# Designing an antibody Fv against HadC

Our target is the bacterial (3R)-hydroxyacyl-ACP dehydratase subunit HadC.

Target sequence: MLIDKKHIGMKVPPHSVTPTAWQLKWFAKATGETNPIYFDEAAAAKAGLPGVLVPPTFFFCMDMDKDEPFDYIAAMGCDFGKMLHGEQIFTYHKPVYAGDTLDFDGQVTDIYDKKNGALQFIVKDVKVSRQGEAVCDLRTVIVIRA

Starting Fv, numbered sequentially along each chain: VH: EVQLQESGPSLVKPSQTLSLTCSVTGDSKTSGRWSWIRKFPGNKLEYMGYINKNGNTKYHPSLKSRISITRDTSKNQHYLQLSSVTTEDTATYYCANSGLAYWGEGTLVTVSA VL: DIVLTQSPATLSVTPGDSVSLSCRASQSTDGYLHWYQQKSHESPRLLIKYAKFLDSGIPSRFSGSGSGTDFTLSINSVETEDFGMYFCQQSFSRFWTFGGGTKLEIK

Predicted complex (target, then binder):
Amino acid sequence: MLIDKKHIGMKVPPHSVTPTAWQLKWFAKATGETNPIYFDEAAAAKAGLPGVLVPPTFFFCMDMDKDEPFDYIAAMGCDFGKMLHGEQIFTYHKPVYAGDTLDFDGQVTDIYDKKNGALQFIVKDVKVSRQGEAVCDLRTVIVIRA
Amino acid sequence: EVQLQESGPSLVKPSQTLSLTCSVTGDSKTSGRWSWIRKFPGNKLEYMGYINKNGNTKYHPSLKSRISITRDTSKNQHYLQLSSVTTEDTATYYCANSGLAYWGEGTLVTVSA
Amino acid sequence: DIVLTQSPATLSVTPGDSVSLSCRASQSTDGYLHWYQQKSHESPRLLIKYAKFLDSGIPSRFSGSGSGTDFTLSINSVETEDFGMYFCQQSFSRFWTFGGGTKLEIK
């Protein structure tokens, strides 16, 4: 059954995240990051930064840092067991640092299928802001198998 | 299936702290929030707040100065504390999982001198 | 905060009647609205999630519809076990809220 295209424009419940230096240190270790401005407060301060720099890929972790990260998928009647992560795109507008409080405002911007509905695609675009200032855009493409 | 059970005193005096425990059993495959909800006389429900898997909390603004939600992951329990209670805090208190699909049995707490 | 207004406050029916319960939101919930049943001396039970999807084990006589600000719970051919309170709840905004409830009672 094809996902109803009326859901294009459906908002995702908004959330806020404040990344900590500890979280970024853990992320740097997990990803093999070697540049210390991304995980060491002293190194960031020596580089003249107000805090540890948040790498663009960490925005995915922050977007998922909510209790029901796939509620919008469920709201369209989709089976989580058939869900795959298809694509993740980041557009980084301004630097973001540990301690910044970030607001995530997402919506479903496209729904389409391939192979006569055997693969269905949901596009979520998230605008991330810091006190109203745009800092990053995320695009997530979720694939639903028939 | 997740099962939740509230426990604690049924009577609390005004100005004291109300303290409740939610014990969680069963297979929970979802991560998320553990919520506290109360039902006042007259069938009004109030979402009080939650604690999530990372220990982060969020509280209803009207309660934020009086409410504390904590957890003990080794015991699979989470706790509600509501300080400086008045008779207006008399209610049935429930704990629930993140999607509010599973609720405890509820426990009536009466605030009376 | 999103205020949910349920109507009617009380609905008196005979078993076998079909009924509709209303939930109106002060601003759009974008379909993040859920319905609960609470029978006497029981805990709330999730009936319908995301406006229209029945929770597992809920009889098909229950259905939900609506979007935006106006939502309806329908019961086709009320059974004696259906009497009790019905609440809507929204999960869109930062602070989740419940409606004031509709009491479904035997006429």

Every structure and binding effect we discuss comes from computation, not experiment.

## 1. Heavy-chain Tyr50Trp + light-chain Phe92Trp

We begin with two larger rings, and the result is a predicted loss. Heavy-chain Trp50 keeps the tyrosine's contact with target Asp67 and adds a hydrogen bond. Light-chain Trp92 still covers target Lys11, Pro13 and Pro14, and now reaches Val12. Nearby, light-chain Asp30 stops packing against Lys11, but the contacts offer no clear explanation. The starting design remains the parent.

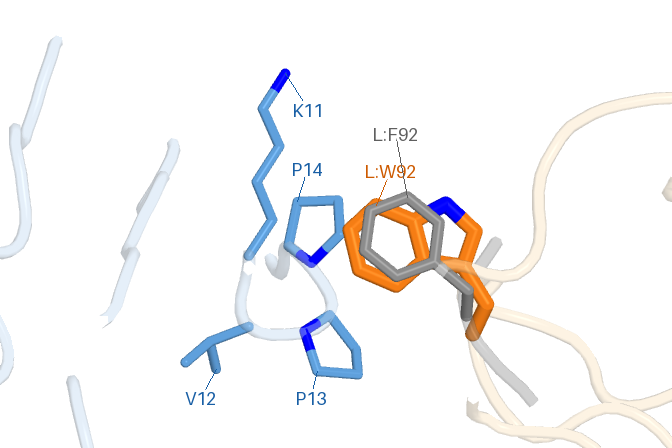
Light-chain Phe92Trp beside target Lys11, Val12, Pro13 and Pro14, with the old side chain gray, the new one orange and the target's residues blue. Here and below, any dashes link polar atoms that lie close in one sampled model; only those that persist from model to model count as bonds in the text.

## 2. Light-chain Tyr32Phe + Tyr50Asn

The calculation strongly disfavors this pair. Phe32 preserves the packing against target Pro13, Asp71, Tyr72 and Ala75, but without a hydroxyl it loses the hydrogen bond to the Lys11 backbone. Tyr50 lies across the target's helical Asp71, Ala74 and Ala75, whereas the smaller Asn50 reaches only Ala75. Either loss could matter.

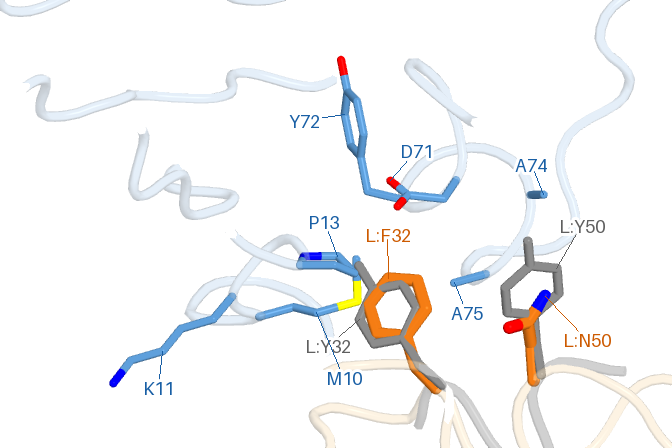
Light-chain Tyr32Phe + Tyr50Asn with target Lys11, Pro13, Asp71, Tyr72, Ala74 and Ala75.

## 3. Heavy-chain Gly99Ala + light-chain Asp30Tyr

Here we get a predicted gain. In light-chain CDR1, Tyr30 gives up the aspartate's hydrogen bond to the target's Lys11 backbone, but packs against both Met10 and Lys11. Light-chain Phe92 also picks up target Val12. Heavy-chain Ala99, like the glycine, only grazes target Glu68. A ring resting on two long side chains is a plausible explanation, although we cannot separate the changes. Both go into the new parent.

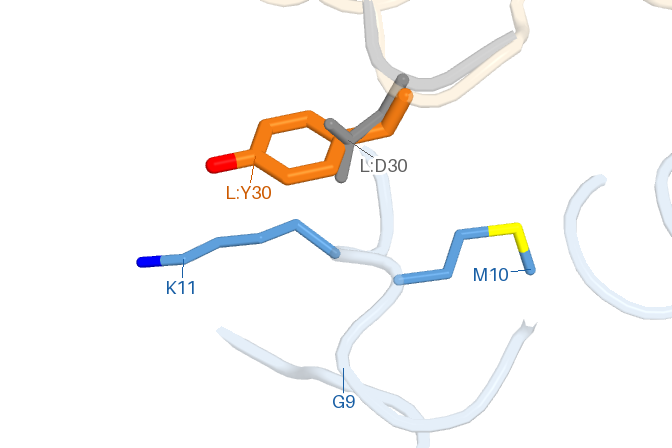
Light-chain Asp30Tyr beside target Gly9, Met10 and Lys11.

## 4. Heavy-chain Asn52Lys + light-chain Phe53Asp

This variant underperforms the parent by a wide margin in silico. Heavy-chain position 52 merely trades a faint contact with target Asp67 for one with Asp65. In light-chain CDR2, Phe53 rests on target Gly77, while Asp53 leaves it and only brushes Ala74. A glycine leaves backbone exposed for a flat ring to cover, and a short, charged side chain is probably a poor substitute.

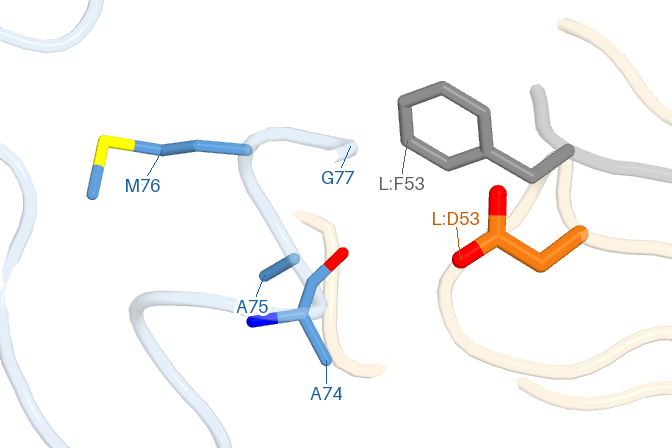
Light-chain Phe53Asp near target Ala74, Ala75, Met76 and Gly77.

## 5. Heavy-chain Tyr50Val + light-chain Tyr50Trp

Changing position 50 in both chains brings a predicted loss. Light-chain Trp50 covers the same target residues as the tyrosine. Heavy-chain Tyr50 has no stable contact in this parent, and Val50 hardly reaches target Asp67. But look at the neighbors: heavy-chain Arg33 swaps its salt bridge with Asp67 for a hydrogen bond to that residue's backbone, and heavy-chain Lys58 takes over the bridge. That rearrangement may be costly.

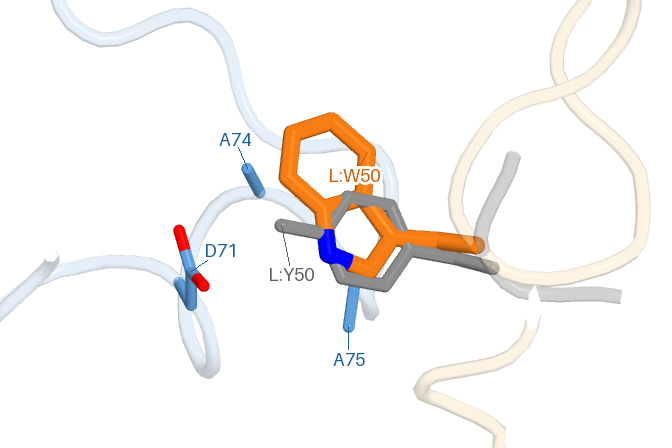
Light-chain Tyr50Trp against target Asp71, Ala74 and Ala75.

## 6. Light-chain Tyr32Ser + Ser91Thr

Now we see a large predicted loss. In the parent, Ser91 just skims target Pro13. Tyr32, however, joins two parts of the target, packing on Met10 and Pro13 in the loop and Asp71, Tyr72 and Ala75 in the helix, while hydrogen-bonding to the Lys11 backbone. The variant cannot be placed reliably, so we have no new contacts to read. Serine keeps a hydroxyl, but presumably lacks the necessary reach and surface.

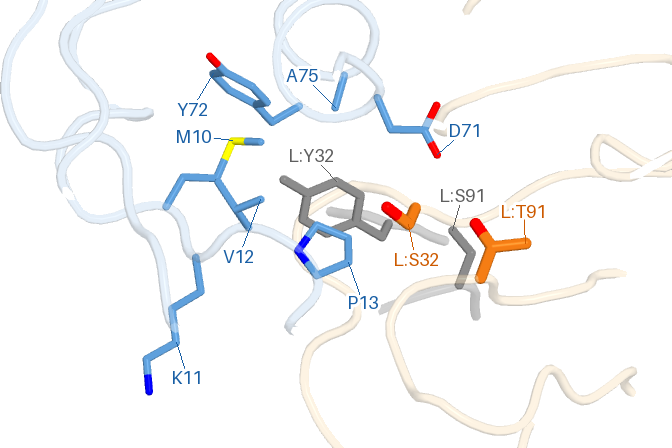
Light-chain Tyr32Ser + Ser91Thr with target Met10 through Pro13, Asp71, Tyr72 and Ala75.

## 7. Light-chain Tyr30Asp + Phe92Asp

These two aspartates are heavily disfavored by the calculation. Asp30 keeps target Met10 but lets go of Lys11. Asp92 makes only glancing contact with target Lys11, Pro13 and Pro14, where phenylalanine packs against the whole stretch. You might expect acids to suit a lysine, yet neither forms a salt bridge. This proline-rich loop seems to prefer nonpolar cover.

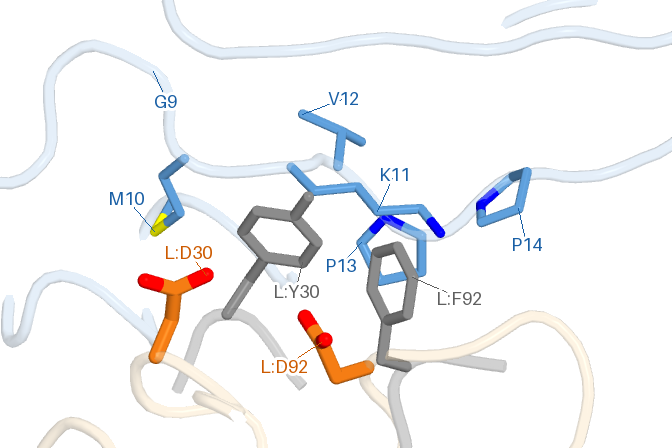
Light-chain Tyr30Asp + Phe92Asp along target Gly9 through Pro14.

## 8. Light-chain Tyr30Lys + Tyr50Phe

The predicted loss is large, and no dependable binding arrangement emerges. Lys30 replaces the ring on target Met10 and Lys11 with a positive charge that Lys11 could repel. Phe50 removes the hydroxyl from the ring covering target Asp71, Ala74 and Ala75. Repulsion is a tempting explanation, but we cannot clear the phenylalanine.

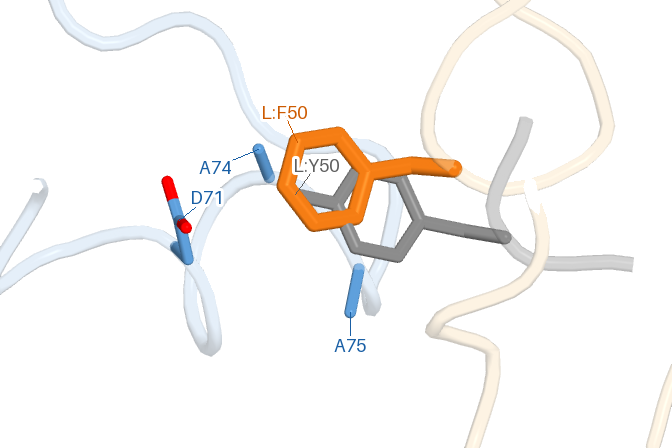
Light-chain Tyr50Phe beside target Asp71, Ala74 and Ala75.

## 9. Heavy-chain Asn52Lys + light-chain Tyr30Trp

In silico, this pair performs about level with the parent, which we keep. Light-chain Trp30 packs on target Met10 and Lys11 just as tyrosine does, so another aromatic appears acceptable. Heavy-chain Lys52 now forms a salt bridge with target Asp65, without a net benefit for the pair. Its being tolerated here points toward light-chain Phe53Asp as the trouble in trial 4, though the accompanying changes differ.

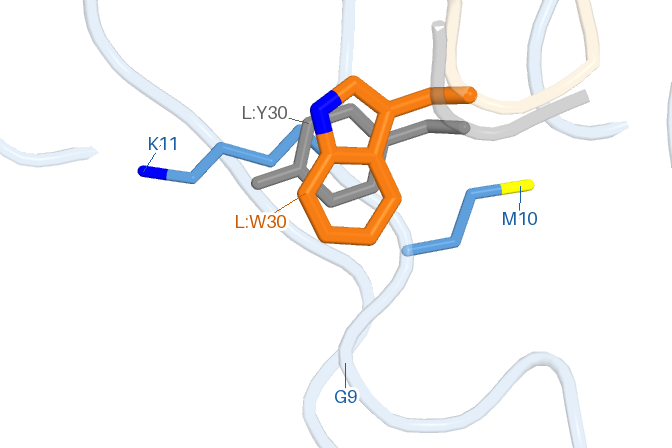
Light-chain Tyr30Trp beside target Gly9, Met10 and Lys11.

## 10. Heavy-chain Asn52Leu + light-chain Phe53Met

The calculation disfavors this combination. Heavy-chain Leu52 loses even the asparagine's slight contact with target Asp67. Light-chain Met53, much like the earlier aspartate, comes off target Gly77 and only skims Ala74. Methionine is nonpolar, so the flat shape of phenylalanine may matter as well as its hydrophobicity.

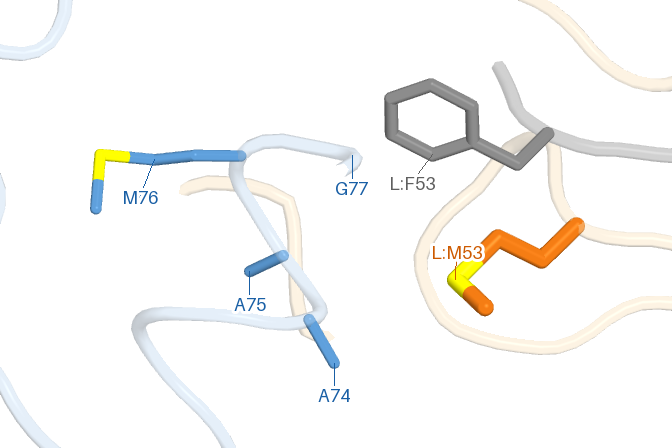
Light-chain Phe53Met near target Ala74, Ala75, Met76 and Gly77.

## 11. Heavy-chain Ser98Arg + light-chain Phe95Leu

With a change in each CDR3, the design outperforms the parent in silico. Heavy-chain Ser98 loses its hydrogen bond to target Glu68, and Arg98 finds no lasting partner. Light-chain position 95 has no consistent target contact before or after. So the contacts do not explain the gain. Attraction to the target's acidic loop or altered CDR packing is possible, but speculative. We carry both changes forward.

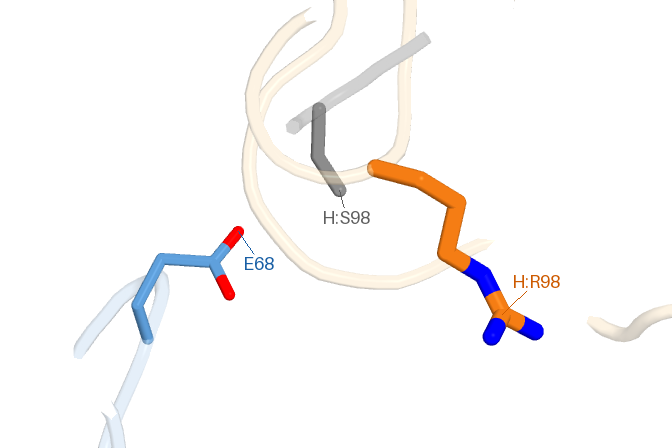
Heavy-chain Ser98Arg near target Glu68.

## 12. Heavy-chain Arg33Lys + light-chain Phe92Leu

The calculation sees little difference, so the parent stays. Heavy-chain Lys33 replaces the arginine's packing and salt bridge at target Asp67 with a backbone hydrogen bond. Light-chain Leu92 only brushes the target's Lys11, Pro13 and Pro14.

The Fv also shifts. Heavy-chain Asn52 and Asn54 lose hydrogen bonds to target Asp67 and Asp65, and light-chain Phe53 leaves target Met76. In exchange, Asn54 engages target Thr18, and heavy-chain Ala99 makes a backbone hydrogen bond to Asp67. These new contacts may offset the losses.

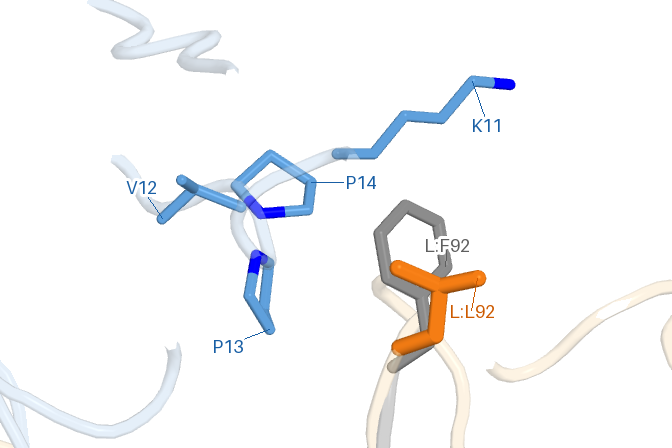
Light-chain Phe92Leu beside target Lys11, Val12, Pro13 and Pro14.

## 13. Heavy-chain Tyr50Val + Lys53Asp

This CDR2 pair underperforms in silico. Val50, like the tyrosine, hardly meets target Asp67. Asp53 loses the lysine's faint contacts with target Asp65 and Lys66, and adds negative charge near an acidic loop. Although heavy-chain Arg98 now packs on Asp67, heavy-chain Arg33 again surrenders its salt bridge to Lys58. Both Val50 variants show this handover and a predicted loss, which casts suspicion on the valine.

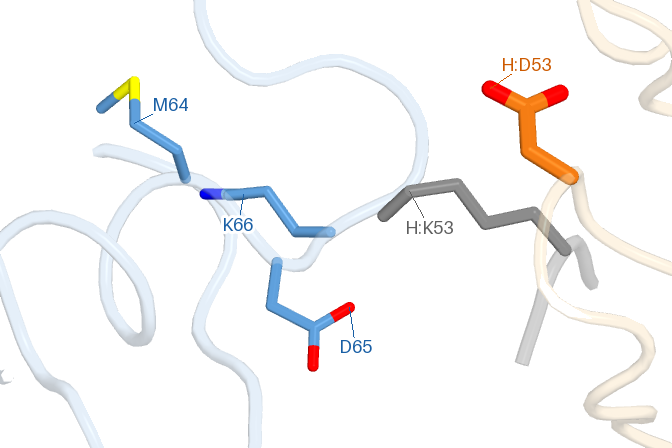
Heavy-chain Lys53Asp near target Met64, Asp65 and Lys66.

## 14. Light-chain Tyr50Arg + Phe92Trp

The outcome is a steep predicted loss, with no trustworthy model of the complex. Arg50 could in principle pair with target Asp71, but it removes the ring covering Ala74 and Ala75. Trp92 enlarges the ring on target Lys11, Pro13 and Pro14. Since Trp92 still allowed a defined interface in trial 1, arginine is the likelier disruption.

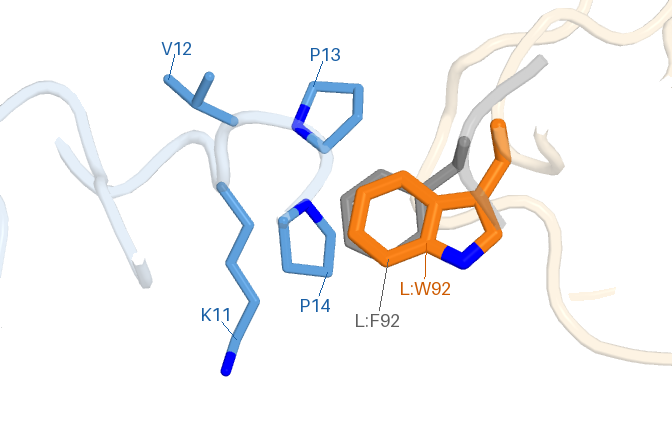
Light-chain Phe92Trp with target Lys11, Val12, Pro13 and Pro14.

## What HadC wants from a binder

Our best design comes from trial 11. It carries heavy-chain Ser98Arg + Gly99Ala and light-chain Asp30Tyr + Phe95Leu, with a confidently modelled interface and a large predicted gain over the start.

Final Fv: VH: EVQLQESGPSLVKPSQTLSLTCSVTGDSKTSGRWSWIRKFPGNKLEYMGYINKNGNTKYHPSLKSRISITRDTSKNQHYLQLSSVTTEDTATYYCANRALAYWGEGTLVTVSA VL: DIVLTQSPATLSVTPGDSVSLSCRASQSTYGYLHWYQQKSHESPRLLIKYAKFLDSGIPSRFSGSGSGTDFTLSINSVETEDFGMYFCQQSFSRLWTFGGGTKLEIK

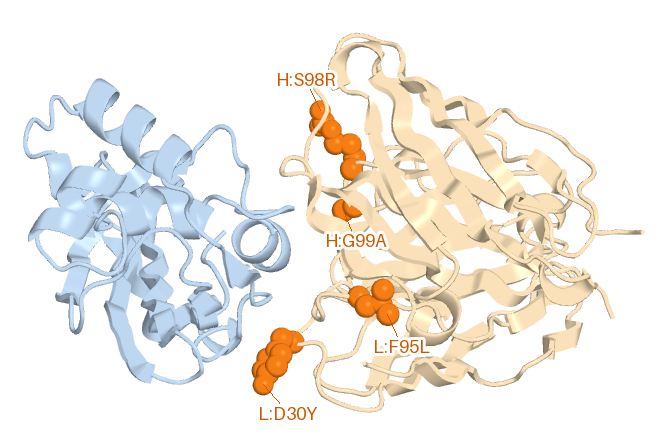
The final complex, with the target pale blue, the binder pale orange and side chains that differ from the start as orange spheres.

So what do the predictions favor? Above all, light-chain aromatics. Tyr32 spans the target's loop and helix and hydrogen-bonds to the Lys11 backbone. Tyr30, or perhaps tryptophan, covers target Met10 and Lys11, and Phe92 covers Lys11, Pro13 and Pro14. Tyr50 lies on target Asp71, Ala74 and Ala75, and Phe53 on Met76 and Gly77.

From the heavy chain, they favor polar partners for the target's acidic loop: Arg33 forms a salt bridge with Asp67, while Asn52 and Asn54 hydrogen-bond to Asp67 and Asp65. There is some flexibility here, as variants with lysine at 33 or 52 hold level.

They argue against small or charged replacements for the light-chain rings, any of the tested substitutes for light-chain Tyr32, Tyr50 or Phe53, and valine at heavy-chain 50. Because every change came with a partner, treat these preferences as inferences.